Redesigning a nanobody against a Micrococcales transferase

The starting design was a 116-residue nanobody that met its target, a transferase from Micrococcales, with all three CDR loops and part of its framework.

Target: MPQRRRGKVEFENERGELVRYLEHENGGGFVSPQAHVPADAVVARGAFVEAGAVMAPGSRLGVGSWLDSGAVLGVGAEVRGSVHVGPGVRVGDGARIGSRVKIGANAVIAAGVRIPDDERIDDGARVDQESFTTAA

Starting design: QVQLQESGGGLVQPGGSLRLSCAASGDISDLMLMGWYRQSPGKQRELVATIMHNGRKFHVYSVKGRFTISRENAKNAWYLQMNSLKPEDTGVYYCHAMSEDSGQSWGQGTQVTVSS

Here is the predicted structure of the unmutated complex.
Amino acid sequence: MPQRRRGKVEFENERGELVRYLEHENGGGFVSPQAHVPADAVVARGAFVEAGAVMAPGSRLGVGSWLDSGAVLGVGAEVRGSVHVGPGVRVGDGARIGSRVKIGANAVIAAGVRIPDDERIDDGARVDQESFTTAA
Amino acid sequence: QVQLQESGGGLVQPGGSLRLSCAASGDISDLMLMGWYRQSPGKQRELVATIMHNGRKFHVYSVKGRFTISRENAKNAWYLQMNSLKPEDTGVYYCHAMSEDSGQSWGQGTQVTVSS
């Protein structure tokens, strides 16, 4: 009898190429076999973690969000829904990324920064707390 | 509450085409991903294709080159164009949506039968 495949899913991407993911126990999202995602990190359903990407302990990737190749989420960083975290982006510990944000390749988001919903961050940008402080 | 209504299923010969439509109504502002699932007789419901809020699309590999998901934001609708249909594509097709809070919504299903 066929062995039940534990969480493996094969997709055709936009280029027609086969891409494989494993279903992550904590949240049900899809994680590349070449990514590093610890068991306590949350990868929500419909989220994708690409090859070379890293999620640190306690980090969260929301519904429909995309942690692209080589991107890194720091300890306890939280990414809400429908976010694109571009290739090679570094998200600092405890940063909070709002919904529908797009972060360009190789940008650096400082620890603890809160990025509002719908923001677009340019490739290579360095984003600190001053960029989005609205209450002060 | 999001309500989903499928249409476009039917009986078709192998090699034929169908276009499934899903119309969404209700509290649709927080939908983060939309998609299509199917359930063949005796099998569990399985993902066929999904489209994310940002437009990124995925299709399961078994439908490579044959099925295309698309979305029409102005109508709160998404579609599954199914070409080169095979008997193994027979099943009930469900449209699916998920909100940011992981709430899921399902349509009632539309039958697709591929047979001579």

Numbering is sequential along each chain, not by an antibody scheme. Nothing was made or tested; structures and outcomes alike were computed.

Binder H59 and Y61 paired backbone to backbone with a target strand at E12 and E10. Binder M32, L33 and M98 gathered around target V63, while binder R56 and E100 formed salt bridges with target E50 and R80, respectively. Each step began from the best design so far, the parent sequence, and was compared with it.

The thing to know about H53Y/E100W is that it was predicted to weaken the interaction greatly. H53 in CDR2 had rested against target S82 and R100, and E100 in CDR3 had paired with target R80. The variant had no reliable pose, perhaps because it added bulk and removed that charge pair.

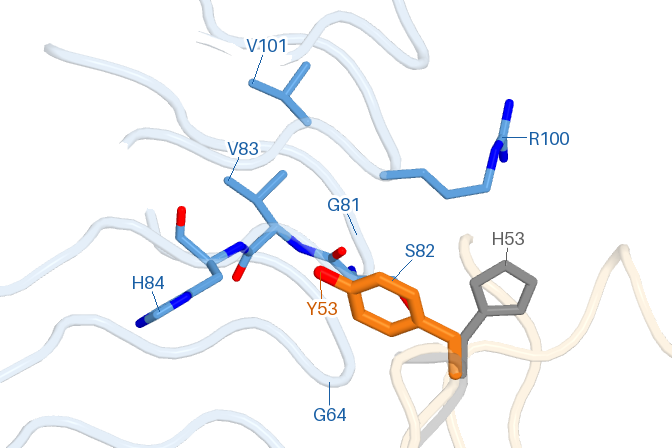
H53Y overlaid on the parent's pose near target S82 and R100, with the old side chain gray, the new one orange and target residues blue. Here and below, any dashes link polar atoms that lie close in one sampled model; the description keeps to bonds found in a majority of the models.

On the prediction, L33W/K57E/S102Y would make binding much weaker. L33 in CDR1 had lain against target G46 and V63, while binder K57 and S102 only grazed the target. No convincing pose emerged, though tryptophan may have been too large for the leucine's place.

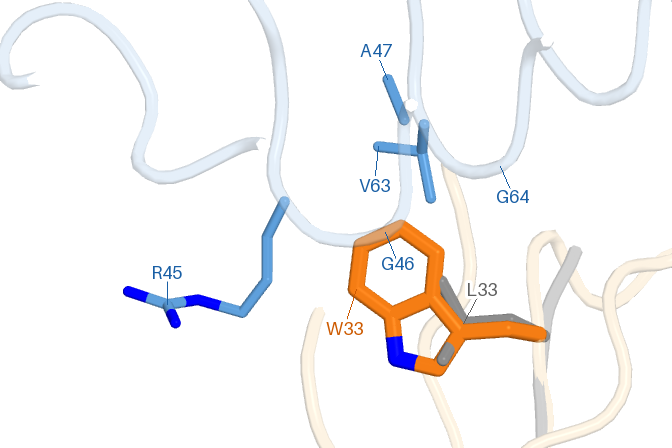
L33W overlaid on the parent's pose near target G46 and V63.

The L33T/S102F pair sharply reduced predicted affinity. It put a smaller, polar residue by target G46 and a large ring by target V63. Without a dependable pose, neither replacement could be singled out.

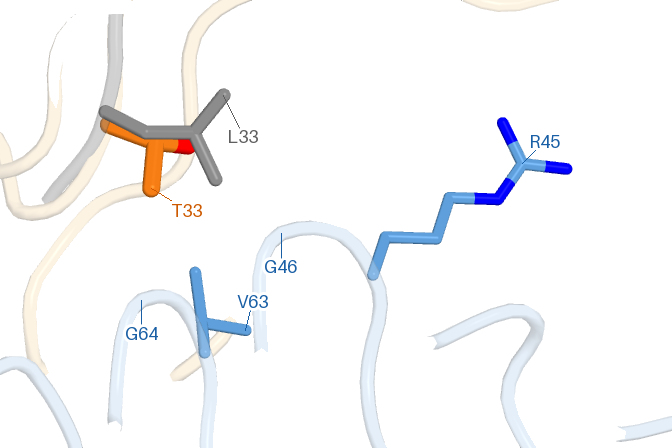
L33T near target G46 and V63.

E100K/S102A was also predicted to weaken the interaction greatly, leaving no trustworthy pose. Binder E100 had bridged to target R80 and hydrogen-bonded to target S99 and the G81 backbone. Lysine would plausibly be repelled by that arginine.

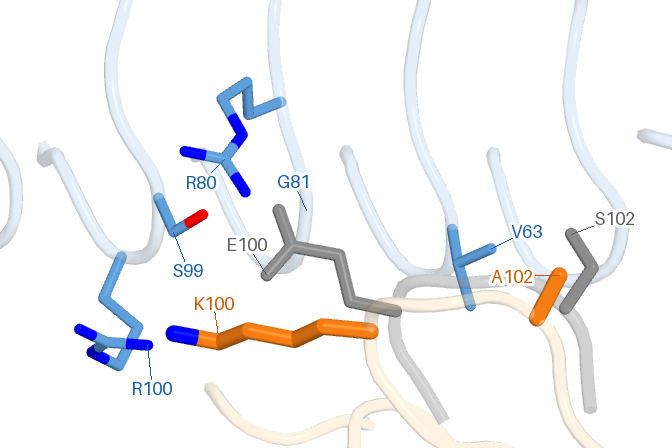
E100K/S102A overlaid on the parent's pose near target V63, R80 and S99.

M52N, on the prediction, would make binding much stronger. The CDR2 methionine had leaned on target F48 and G64; asparagine gave up F48 but hydrogen-bonded to the G64 backbone. Binder M32 also reached target S99 and R100, and binder H53 traded packing on target S82 for a backbone hydrogen bond. A short polar side chain probably let the loops settle better. This became the parent sequence.

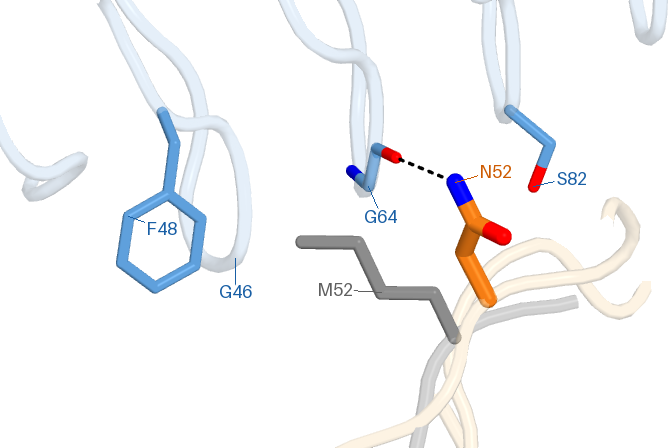
M52N near target F48, G64 and S82.

The S99I replacement in CDR3 reduced predicted affinity. Both side chains only brushed target V63, but neighboring binder E100 lost its hydrogen bond to the target G81 backbone. The larger side chain may have disturbed the loop.

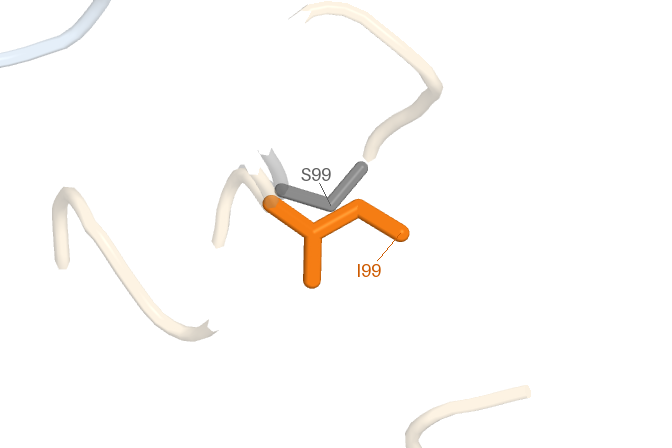
S99I, with no target residue close enough to draw.

S29A/L33D/E100K was predicted to weaken the interaction severely and had no reliable pose. Binder S29 had hardly met the target. Likelier causes were aspartate replacing the leucine against target G46, and lysine again facing target R80.

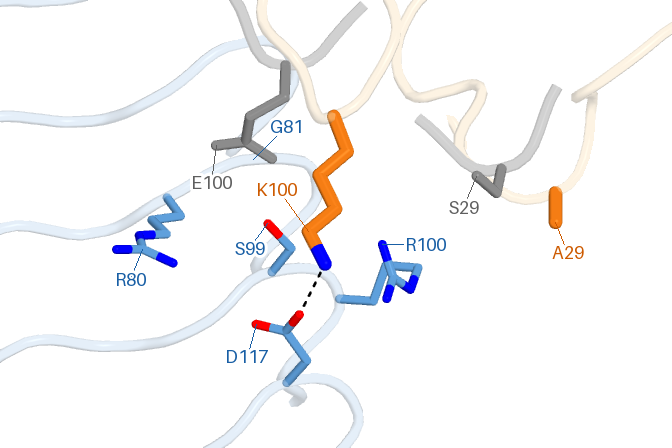
E100K and S29A near target R80, S99 and R100.

On the prediction, N54L/M98V would make binding stronger. In CDR2, N54 had hydrogen-bonded to the target S82 backbone and touched K102; leucine instead nestled against target S82, V83 and R100. Binder V98 kept the methionine's contacts with target R45 and V63, and binder Q104 now reached R45. Better packing may explain the gain, and both replacements were carried forward.

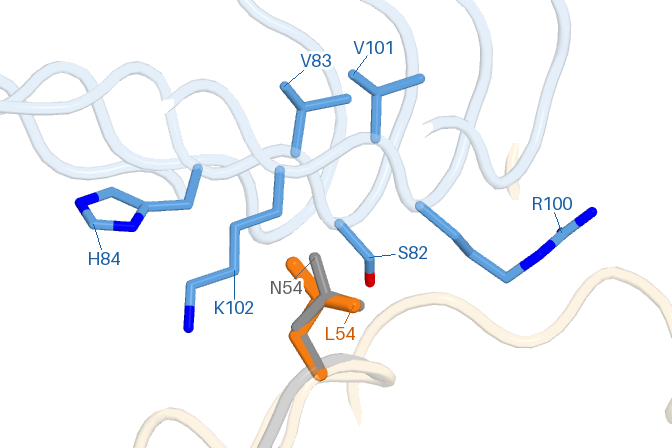
N54L near target S82, V83, R100 and K102.

M32G/R56M greatly reduced predicted affinity. Binder M32 had spanned target V63, G81, S99 and R100, whereas glycine barely reached the surface. Binder M56 still touched target W66 but could not replace arginine's salt bridge to E50. The hydrogen bond from binder N52 to target G64 also vanished, suggesting that the loops supported each other.

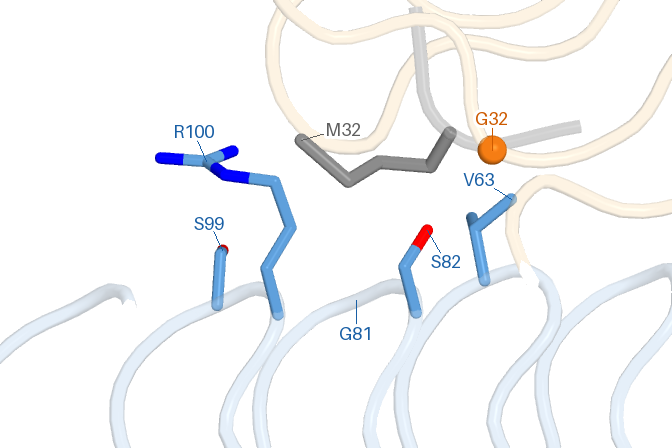
M32G near target V63, G81, S99 and R100.

L33T/V98I was predicted to weaken the interaction. Binder T33 touched target V63 instead of G46, while binder I98 kept valine's partners. Contacts were gained elsewhere, including a salt bridge from binder D101 to target R80, so the contacts did not readily explain the decline.

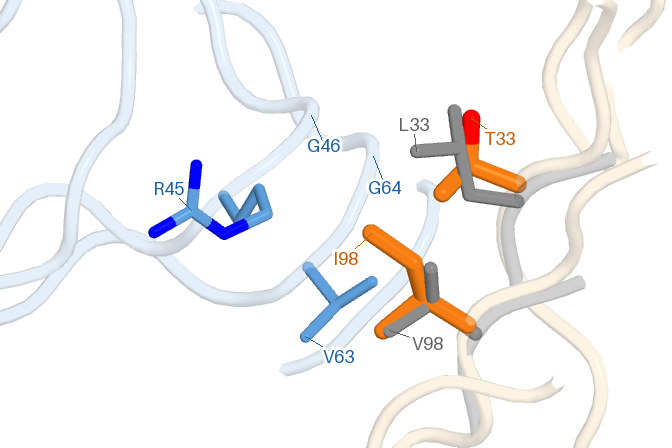
L33T/V98I near target R45, G46 and V63.

E100Y/S102W would, by the prediction, make binding much weaker. Binder Y100 lay against target R80 and hydrogen-bonded to the V63 and G81 backbones, but the salt bridge was gone. Binder W102 found no steady partner, and binder Y61 lost its packing on target F11 and E12. The rings apparently could not make up for these losses.

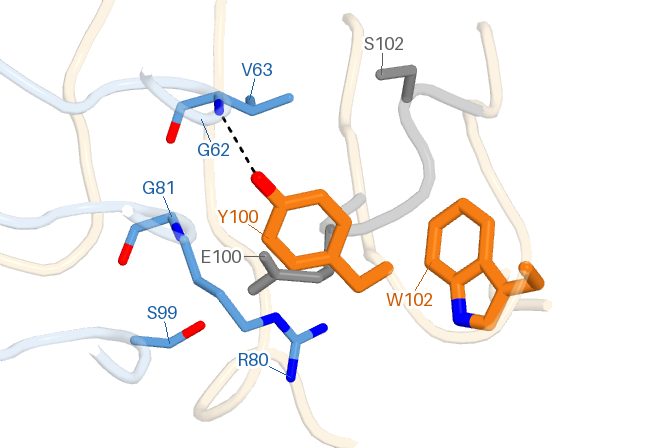
E100Y/S102W near target V63, R80 and G81.

The H53I/S102D pair enhanced predicted affinity. Binder I53 kept the backbone hydrogen bond to target S82 and the contact with R100, and added packing on S82. Where serine had grazed target V63, binder D102 formed a salt bridge with R45. These gains seemingly outweighed binder E100 losing its bond to target G81, and both replacements joined the parent sequence.

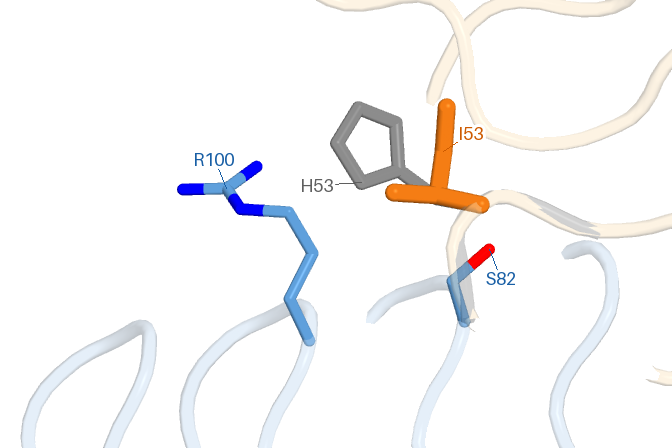
H53I near target S82 and R100.

I53A/F58R/E100D was predicted to strengthen the interaction. In CDR2, R58 kept phenylalanine's packing on target F11 and F48 while adding a hydrogen bond to Y21 and a salt bridge to E50. Arginine can lay its long chain against rings and still reach an acid. Binder D100 restored the salt bridge to target R80 and the bond to G81, both missing in the parent. Binder A53 gave up packing on target S82 but kept the backbone bond. All three were kept, though their separate contributions were unknown.

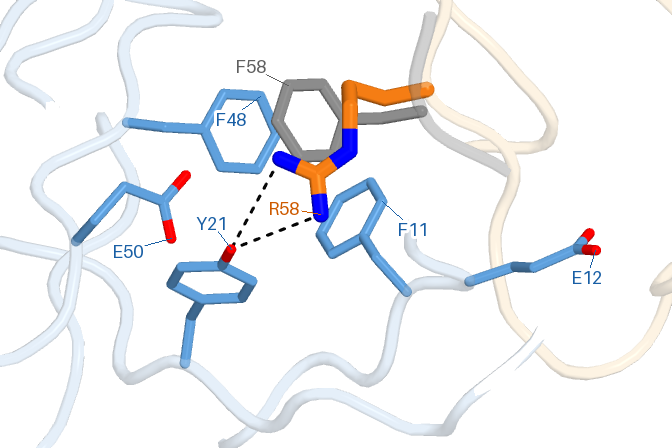
F58R near target F11, Y21, F48 and E50.

On the prediction, R58F/Q104Y would make binding weaker. Binder F58 retained the contacts with target F11 and F48 but lost Y21 and E50, while binder Y104 touched target R45 as glutamine had. This supported the value of arginine's polar tip, without ruling out a cost from the tyrosine.

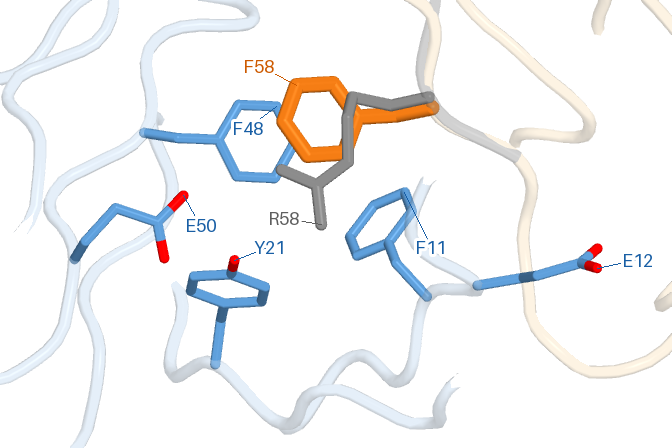
R58F near target F11, Y21, F48 and E50.

N52R/L54R/R58G sharply reduced predicted affinity and left no credible pose. It replaced the asparagine bonded to target G64, brought positive charge toward target R100 and K102, and removed the side chain reaching target E50. Any of these could have been responsible.

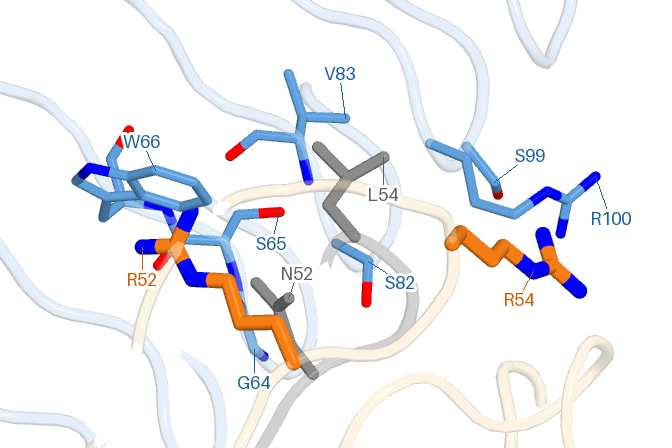
L54R and N52R overlaid on the parent's pose near target G64, W66, S82 and R100.

L54T/S99T was predicted to leave the interaction about the same, and the parent sequence stayed. Binder T54 kept target R100 but lost leucine's contacts with W66, S82, V83 and K102. Binder T99, like serine, only skimmed target V63. Leucine's broad packing therefore seemed less important than it looked.

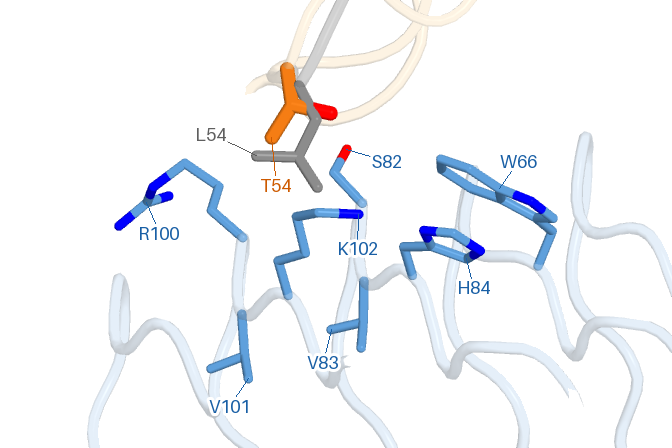
L54T near target W66, S82, V83, R100 and K102.

A53H/R56P/R58E would, on the prediction, make binding much weaker. Binder H53 kept alanine's contacts, but binder P56 lost arginine's hold on target E14, E50 and W66. Binder E58 scarcely touched the target, plausibly repelled by E50. The backbone pairing of binder H59 and Y61 with the target strand also disappeared.

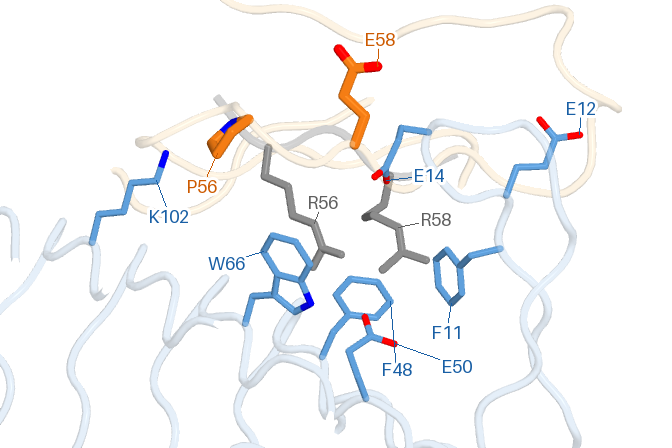
R58E and R56P near target F11, E14, F48, E50 and W66.

The best design overall carried M52N/H53A/N54L/F58R/M98V/E100D/S102D. It had a confidently modelled interface and was predicted to bind far better than the start.

Final design: QVQLQESGGGLVQPGGSLRLSCAASGDISDLMLMGWYRQSPGKQRELVATINALGRKRHVYSVKGRFTISRENAKNAWYLQMNSLKPEDTGVYYCHAVSDDDGQSWGQGTQVTVSS

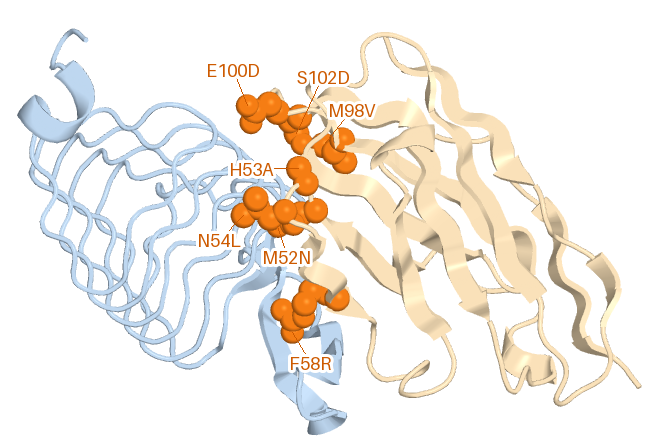
The final complex, with the target pale blue, the binder pale orange and side chains that differ from the start as orange spheres.

The predictions favored a binder that matched this target's charges: arginines at binder 56 and 58 toward target E14 and E50, and aspartates at binder 100 and 102 toward target R80 and R45. Asparagine at binder 52, bonded to the target G64 backbone, was the one gain isolated to a single replacement. The favored designs also kept nonpolar M32, L33 and V98 around target V63 and G46, and preserved the strand pairing through binder H59 and Y61. Binder 53 and 54 appeared more forgiving, accepting alanine or isoleucine and leucine or threonine, respectively. The predictions argued against isoleucine at binder 99 and, from combined replacements, against reversing charge at 58 or 100, large rings at 100 or 102, and stripping the nonpolar side chains from 32 or 33.